The target was biphenyl 2,3-dioxygenase, a bacterial enzyme that attacks aromatic rings, and the sequence used may represent only part of it. The site lay mostly in loops and was approached by an antibody Fv.

Target sequence: MGEFVTVGKASNVPEGEFLVAELDGQNVVVAHVEGEFCAIGEECHHAGGPLGDGTLDGWEIECPWHASRFDVRTGEATMPPATEPVPTYAVMIDGDDIQVASA

Starting Fv: VH: QVQLVQSGAEVKKPGASVKVSCKASGYTSDYYLINWMRQAPGQGLEWMGWIINYGGRTKYADKFQGRVTFTLDTSISTAYMELSRLRSDDTAVYYCARLEDDEVYFKYWGQGTLVTVSS VL: DVVMTQSPLSLPVTLGQPASISCRSSQSLLYSNGNTYLHWYLQKPGQSPQLLIYKVSNRASGVPDRFSGSGSGTDFTLKISRVEAEDVGVYYCMQYRKVPPTFGQGTKLEIK

Co-folded model of the target and the binder:
Amino acid sequence: MGEFVTVGKASNVPEGEFLVAELDGQNVVVAHVEGEFCAIGEECHHAGGPLGDGTLDGWEIECPWHASRFDVRTGEATMPPATEPVPTYAVMIDGDDIQVASA
Amino acid sequence: QVQLVQSGAEVKKPGASVKVSCKASGYTSDYYLINWMRQAPGQGLEWMGWIINYGGRTKYADKFQGRVTFTLDTSISTAYMELSRLRSDDTAVYYCARLEDDEVYFKYWGQGTLVTVSS
Amino acid sequence: DVVMTQSPLSLPVTLGQPASISCRSSQSLLYSNGNTYLHWYLQKPGQSPQLLIYKVSNRASGVPDRFSGSGSGTDFTLKISRVEAEDVGVYYCMQYRKVPPTFGQGTKLEIK
């Protein structure tokens, strides 16, 4: 597990929203759903699309290019055409700080 | 051979609705998106959104949210775009285009449907 | 939205001469996967747009090699090495790095 890095403020990411942050040169989506913060890789595994430009619907984020969906908790592809998972990241909330580490 | 064939030209009054069809043939992919664009006379191209052939899912450009509805009848490979509460500035040629399965460009376009809105 | 700016907007060219069209984006079109999502289309008179170049420099199937694309980041160029009569029409650059996909204003190429 890599070191935790502060990527944003929890107060700036209301329920049902997400932010995009950079961790070690990689884009990461940090989503706030049902009181939990989850982090997954921002690149859709189908065609490399930007999940950060997508739509969060419950626990799923939808890629705007080909409508693949991924579970933000597990990174698993939940709707085709994508079939491969995206990476997950560890998330810790320290006060108002969102901290993320590579798994 | 991939083909997209659209319905014919329409003339409408302000406040009416229009429904344009786009029939696809020659495609072999399990998943495909039909994108809609429009082009006002003498103007450039404007993206309106897409519908995917799986799960009934759609994306609408913010400008058209609440006025446009995309549907897809997979049994006849035909997508539909319905634009409501028409205004004179909705006069345009409306195009359907298919996003390539694993790419992000519009390789195949329908022939266009002229919709004229005049008071 | 990413703004795409083309120049020139009108391009009269003598048959057999080269032509060059510039496209500039308000944001980088380079994505973290190393790809740049800038594409070119030609709309011939009375026709729908047709794909010419995808991802900066890749010619679509059937596009003659006199068409070439180049550029990076925010600045892109489409070149026609020797203009033929069939090249007349409006050329559009398009980005789909960001939603919504957006088009340049178009460059009308005419034979003078």

Numbering runs sequentially along each chain, without an antibody scheme; binder residues are labelled heavy or light. All structures and binding outcomes were computed rather than measured, and may be mistaken.

In the starting model, the heavy chain met target His46, Trp65, His66, Ala67 and the stretch from Met79 to Pro81, and formed a salt bridge with Glu62. The light chain reached target Glu42, Gly49, Pro50, Asp53, Pro64 and Trp65. Each variant was built on and compared with the best design so far, the incumbent.

Heavy D102H replaced a CDR-H3 aspartate that only grazed target His46, Ala47 and His66. The variant was a better predicted binder and became the incumbent. The histidine lay against target His46 and hydrogen-bonded to its side chain and backbone. This closer engagement probably outweighed the loss of heavy Asp101's backbone bond to that residue and of heavy Tyr31's contact with target Pro80.

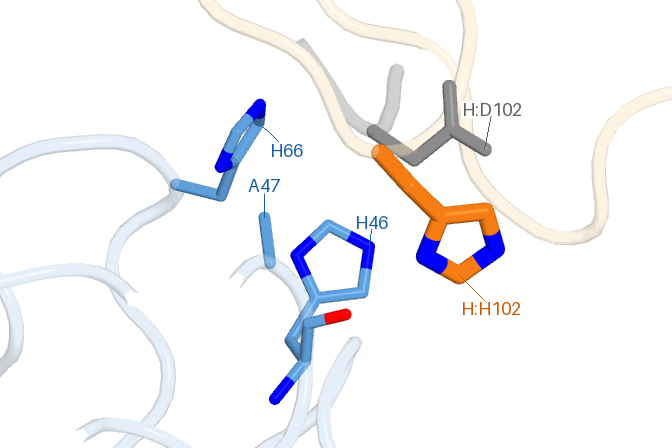
Heavy D102H, with the old side chain in gray, the new one in orange and target His46, Ala47 and His66 in blue. The close-ups each come from a single predicted structure, whose polar contacts are dashed; the text counts only contacts that most of the models share.

Light Y31F removed the hydroxyl from a CDR-L1 tyrosine that hydrogen-bonded to target Glu42 and rested on Glu42, Gly49 and Pro50. Predicted binding was essentially unchanged, and the incumbent stayed. Phenylalanine kept the packing without the hydrogen bond, suggesting that this bond contributed little. Heavy His102 also lost its bond to the side chain of target His46.

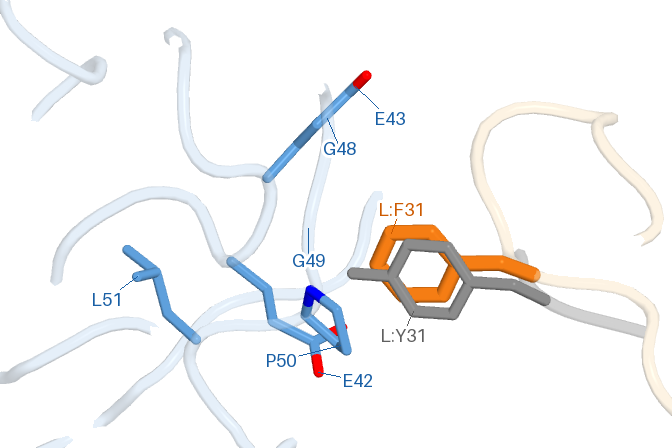
Light Y31F beside target Glu42, Gly49 and Pro50.

Light Y37M put methionine in place of a CDR-L1 tyrosine that leaned on target Trp65. The result was neither a better nor a poorer predicted binder and was not retained. Methionine still touched the tryptophan, while light Tyr31 shifted its contacts toward target Gly48 and light Arg97 left target Pro50. A flexible hydrophobic side chain could apparently stand in for the ring.

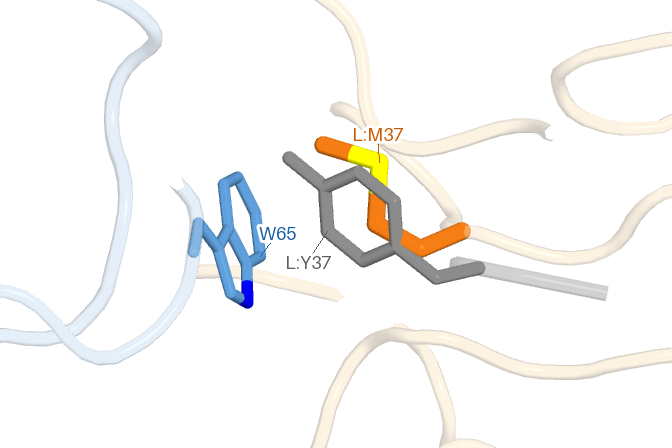
Light Y37M beside target Trp65.

Heavy Y31T shortened a CDR-H1 residue that contacted target His46, His66 and Pro81. This variant was about as good a predicted binder as the incumbent, which remained in place. Threonine merely brushed target Pro81, so the aromatic packing seemed dispensable.

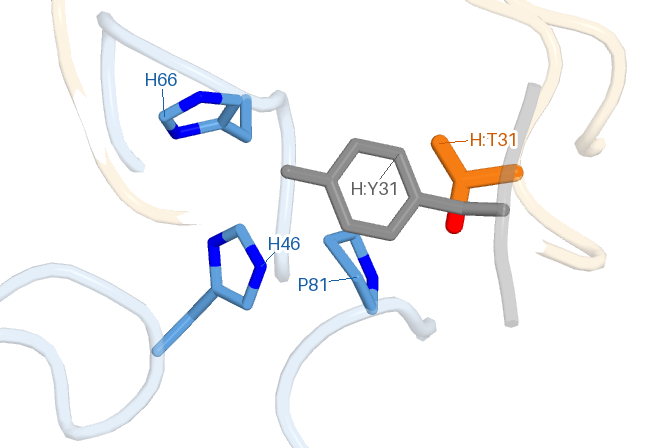
Heavy Y31T with target His46, His66 and Pro81.

Light Y96W enlarged a CDR-L3 aromatic residue that sat against target Trp65. It gave a poorer predicted binder. The new tryptophan kept that contact and made a backbone hydrogen bond to the same residue, but light Arg97 and Lys98 lost their packing with target Pro50 and Asp53, respectively. The larger ring may have disturbed its neighbours in the loop.

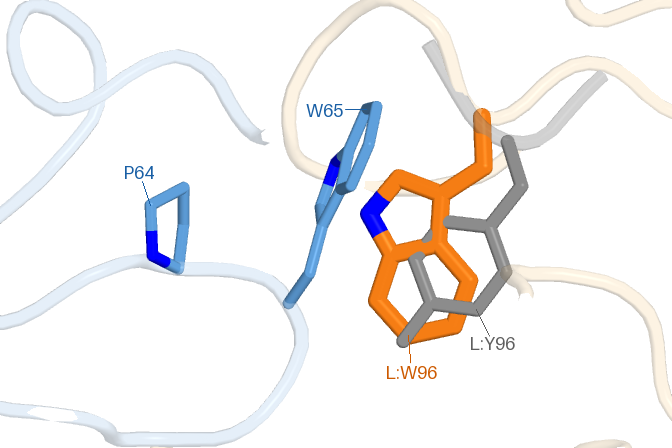
Light Y96W with target Pro64 and Trp65.

Heavy V104F introduced a ring where a CDR-H3 valine touched target Trp65. The variant was a poorer predicted binder than the incumbent. It could not be placed reliably on the target, leaving its contacts unknown, although a lack of room for phenylalanine was a plausible cause.

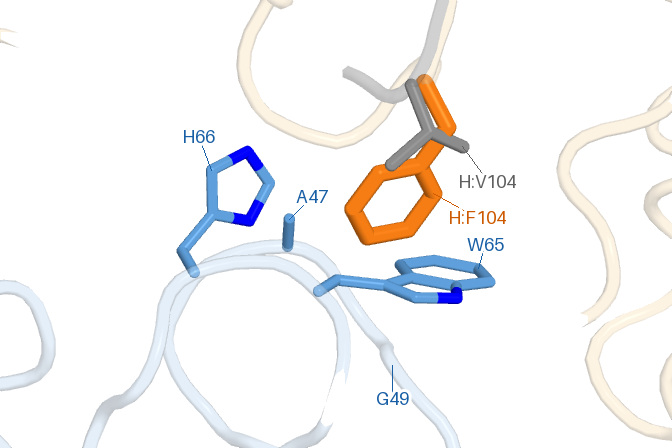
Heavy V104F laid onto the earlier design's pose, with target Ala47, Gly49, Trp65 and His66.

Light Y31D substituted aspartate for the tyrosine that bonded to target Glu42 and covered Gly49 and Pro50. A far poorer predicted binder resulted, with no dependable model of the complex. A negative charge near target Glu42 and Glu43 would be expected to be repelled, which may account for the decline.

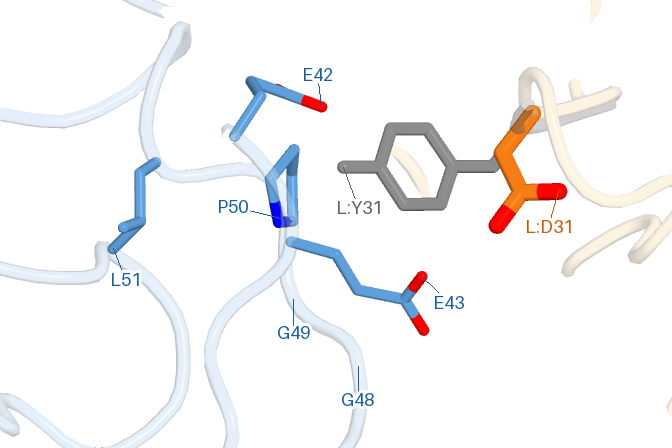
Light Y31D laid onto the earlier design's pose, with target Glu42, Glu43, Gly49 and Pro50.

Light Y96K exchanged the CDR-L3 tyrosine beside target Trp65 for lysine. This was a much poorer predicted binder, and its position on the target was uncertain. A flexible, charged side chain was probably a poor substitute for a ring against the indole. Together with light Y96W, the result suggested a preference for an aromatic residue of tyrosine's size.

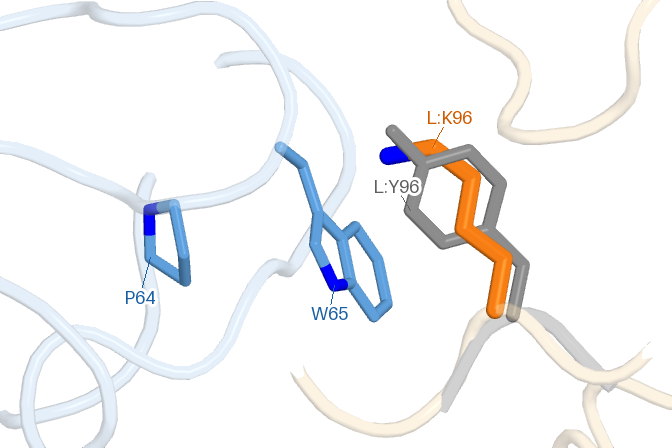
Light Y96K with target Pro64 and Trp65.

Heavy Y31R placed arginine where tyrosine had met target His46, His66 and Pro81. The mutation made the Fv a poorer predicted binder. Arginine kept the proline contact and hydrogen-bonded to the backbone of target His66 and Pro80, and CDR-H3 gained backbone bonds. However, heavy His102 no longer packed against target His46, and the light chain lost packing at target Gly49 and Pro50. These losses may have outweighed the added bonds.

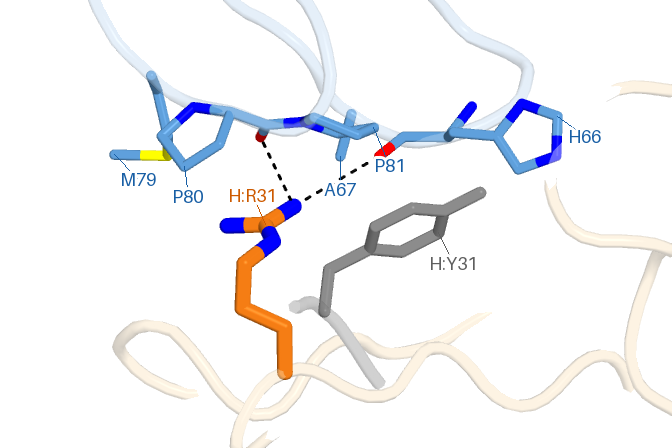
Heavy Y31R, with the old binder laid onto the new pose, near target His66, Pro80 and Pro81.

Light Y31N put a small, neutral amide in place of the tyrosine that contacted target Glu42, Gly49 and Pro50. The variant was a far better predicted binder and became the incumbent, carrying heavy D102H + light Y31N. Asparagine exchanged the tyrosine's contacts for a hydrogen bond to the backbone of target Gly48. Glycine leaves its backbone accessible, and a short amide probably suited that surface. Aspartate, though similar in size, carries a charge and lacks a side-chain hydrogen-bond donor.

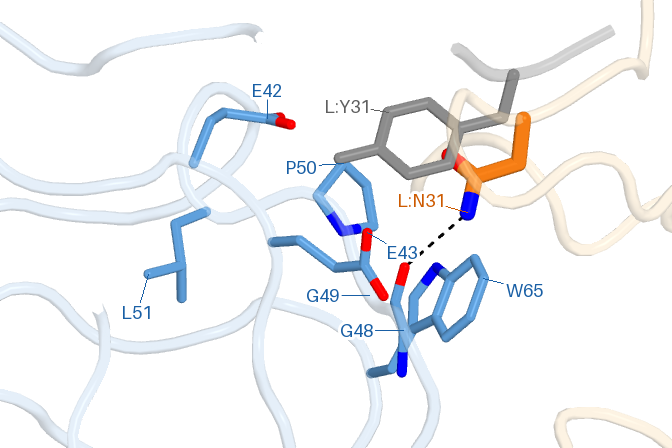
Light Y31N with target Glu42, Gly48, Gly49 and Pro50.

Light R97K altered a CDR-L3 arginine that lay on target Pro50, formed a salt bridge with Asp53 and bonded through its backbone to Trp65. It yielded a poorer predicted binder. Lysine preserved only the backbone bond. Positive charge alone thus seemed insufficient, perhaps because the other contacts needed arginine's reach and broad guanidinium group.

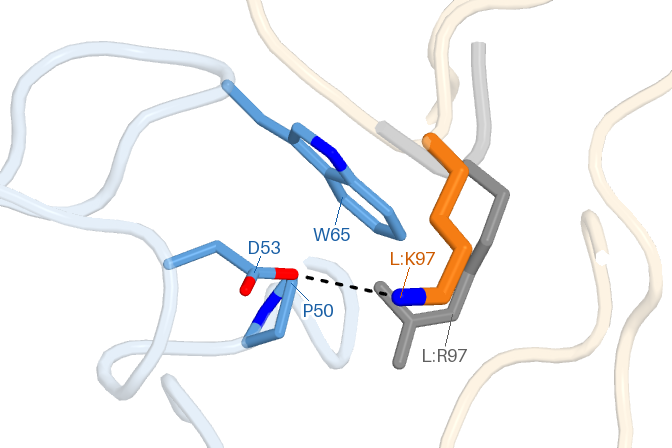
Light R97K with target Pro50, Asp53 and Trp65.

Light Y37F took the hydroxyl off the CDR-L1 tyrosine adjoining target Trp65. The variant was a far poorer predicted binder. The ring still met the tryptophan, but light Arg97 lost its hold on target Pro50, Asp53 and Trp65. New contacts elsewhere, including a bond from light Ser32 to target Glu43, apparently did not compensate. Since methionine had been tolerated in the earlier incumbent, this rearrangement was a likelier explanation than a strict need for the hydroxyl.

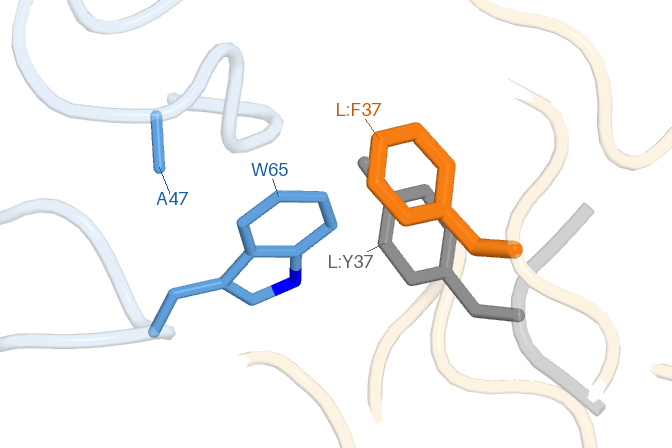
Light Y37F with target Ala47 and Trp65.

Heavy V104K replaced the valine against target Trp65 with a long, charged residue. The outcome was a much poorer predicted binder. Lysine touched target Trp65 and His66 and hydrogen-bonded to the latter. Among other shifts, heavy Glu103 lost its backbone bond to target His66, and heavy Trp50 and His102 lost packing with target Ala47 and His46, respectively. As with phenylalanine, a larger residue appeared to fit badly, and partial burial of a charge may have added to the cost.

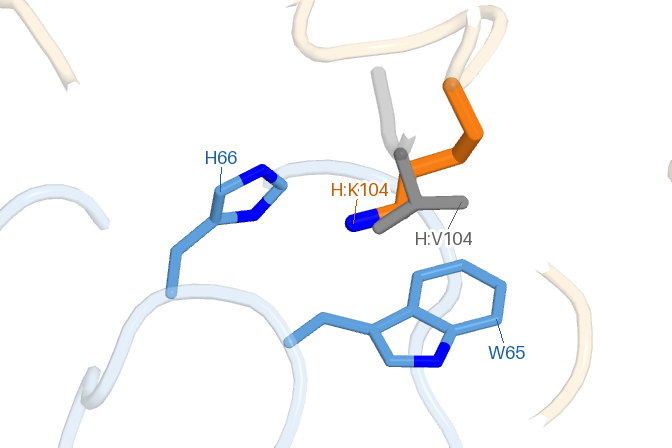
Heavy V104K with target Trp65 and His66.

Light N31I swapped the asparagine bonded to the backbone of target Gly48 for a branched hydrophobic residue. Relative to the incumbent, it was a poorer predicted binder. Isoleucine settled against target Pro50 and Trp65 without the hydrogen bond, and light Arg97 lost contact with that proline. Nonpolar packing here seemed less useful than the amide's bond.

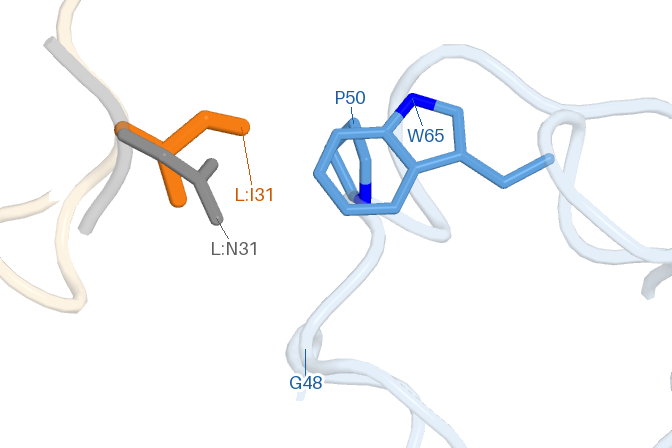
Light N31I with target Gly48, Pro50 and Trp65.

Heavy H102Q changed the histidine that touched and hydrogen-bonded to target His46. The two designs were comparable predicted binders, so histidine was kept. Glutamine also lay against target His46, bonding to its side chain and backbone. The position therefore appeared to need a polar partner with sufficient reach, without requiring a ring.

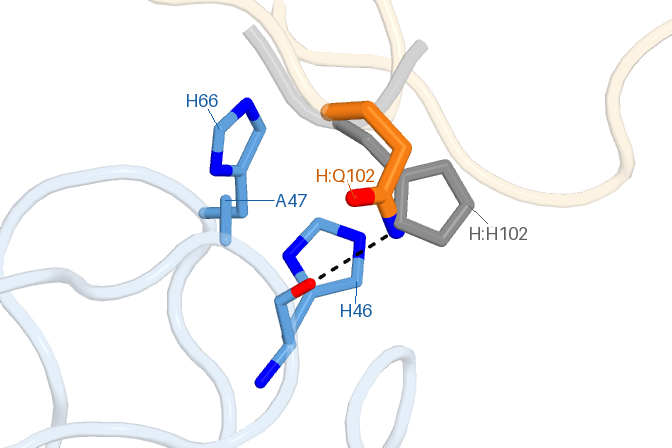
Heavy H102Q with target His46, Ala47 and His66.

Light S32Y enlarged a CDR-L1 serine that had only marginal contact with target Asn27, Glu42 and Glu43. This produced a poorer predicted binder. Tyrosine spread over target Glu42, Glu43 and Pro50 and bonded to the backbone of Gly48 and Gly49, while light Tyr96 lost its packing and backbone bond with target Trp65. The gain at the edge probably came at the expense of a more valuable central contact.

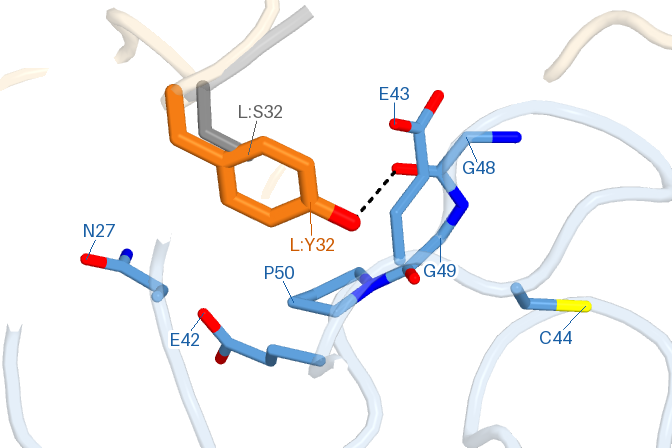
Light S32Y with target Glu42, Glu43, Gly48, Gly49 and Pro50.

Light Y37W installed a bulkier ring in place of the CDR-L1 tyrosine next to target Trp65. The Fv became a far poorer predicted binder. Contact with the target tryptophan persisted, but light Arg97 again disengaged from target Pro50, Asp53 and Trp65, while light Ser32 bonded to target Glu43. The resemblance to light Y37F suggested a shared shift of the interface that size alone could not explain.

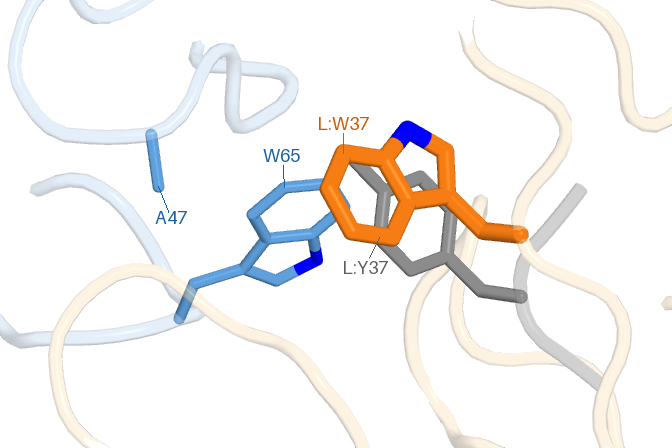
Light Y37W with target Ala47 and Trp65.

Light N33G removed a CDR-L1 side chain that skimmed target Glu43, Ala47 and Gly48. The variant was a poorer predicted binder. Glycine remained just within reach of target Glu43, and heavy Tyr54 gained contact with target Met79. The contacts did not explain the decline, although glycine may have loosened the loop.

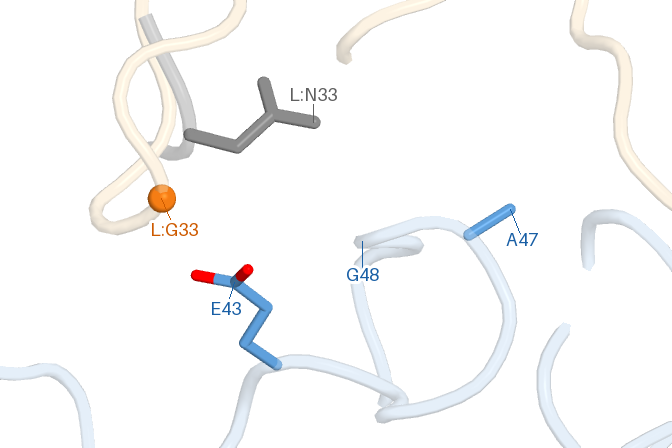
Light N33G with target Glu43, Ala47 and Gly48.

The best design overall was heavy D102H + light Y31N. It was a far better predicted binder than the starting Fv, and its interface was modelled with moderate confidence.

Final Fv: VH: QVQLVQSGAEVKKPGASVKVSCKASGYTSDYYLINWMRQAPGQGLEWMGWIINYGGRTKYADKFQGRVTFTLDTSISTAYMELSRLRSDDTAVYYCARLEDHEVYFKYWGQGTLVTVSS VL: DVVMTQSPLSLPVTLGQPASISCRSSQSLLNSNGNTYLHWYLQKPGQSPQLLIYKVSNRASGVPDRFSGSGSGTDFTLKISRVEAEDVGVYYCMQYRKVPPTFGQGTKLEIK

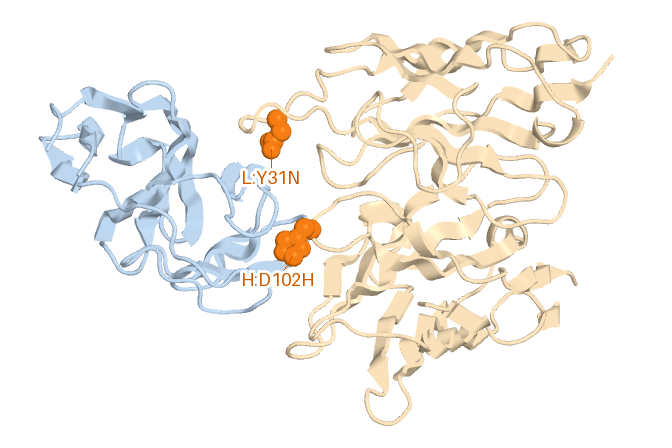
The whole final complex, with the target in pale blue, the binder in pale orange and the side chains changed by heavy D102H + light Y31N as orange spheres.

Taken together, the predictions favored an interface centred on target Trp65, surrounded by a compact valine at heavy 104 and tyrosines at light 96 and light 37. Methionine was tolerated at light 37, but was tested only before light Y31N. Beside this centre they favored uncharged hydrogen-bonding residues: asparagine at light 31 for the backbone of target Gly48, and histidine or glutamine at heavy 102 for target His46. Arginine was preferred to lysine at light 97, where it spanned target Pro50 and Asp53.

The final model also held salt bridges from heavy Arg57 to target Glu62 and from light Lys98 to target Asp53, along with packing by heavy Leu33, Trp50 and Tyr54 and light Val99. These positions were not varied, so their preferences remained unknown.

The predictions disfavored aspartate or isoleucine in place of the light 31 amide, larger residues at heavy 104, tryptophan or lysine at light 96, and phenylalanine or tryptophan at light 37. They also disfavored tyrosine at light 32, glycine at light 33 and arginine at heavy 31, where threonine was tolerated. Added contacts generally did not improve predicted binding when they displaced existing ones around target Trp65, His46 or Asp53.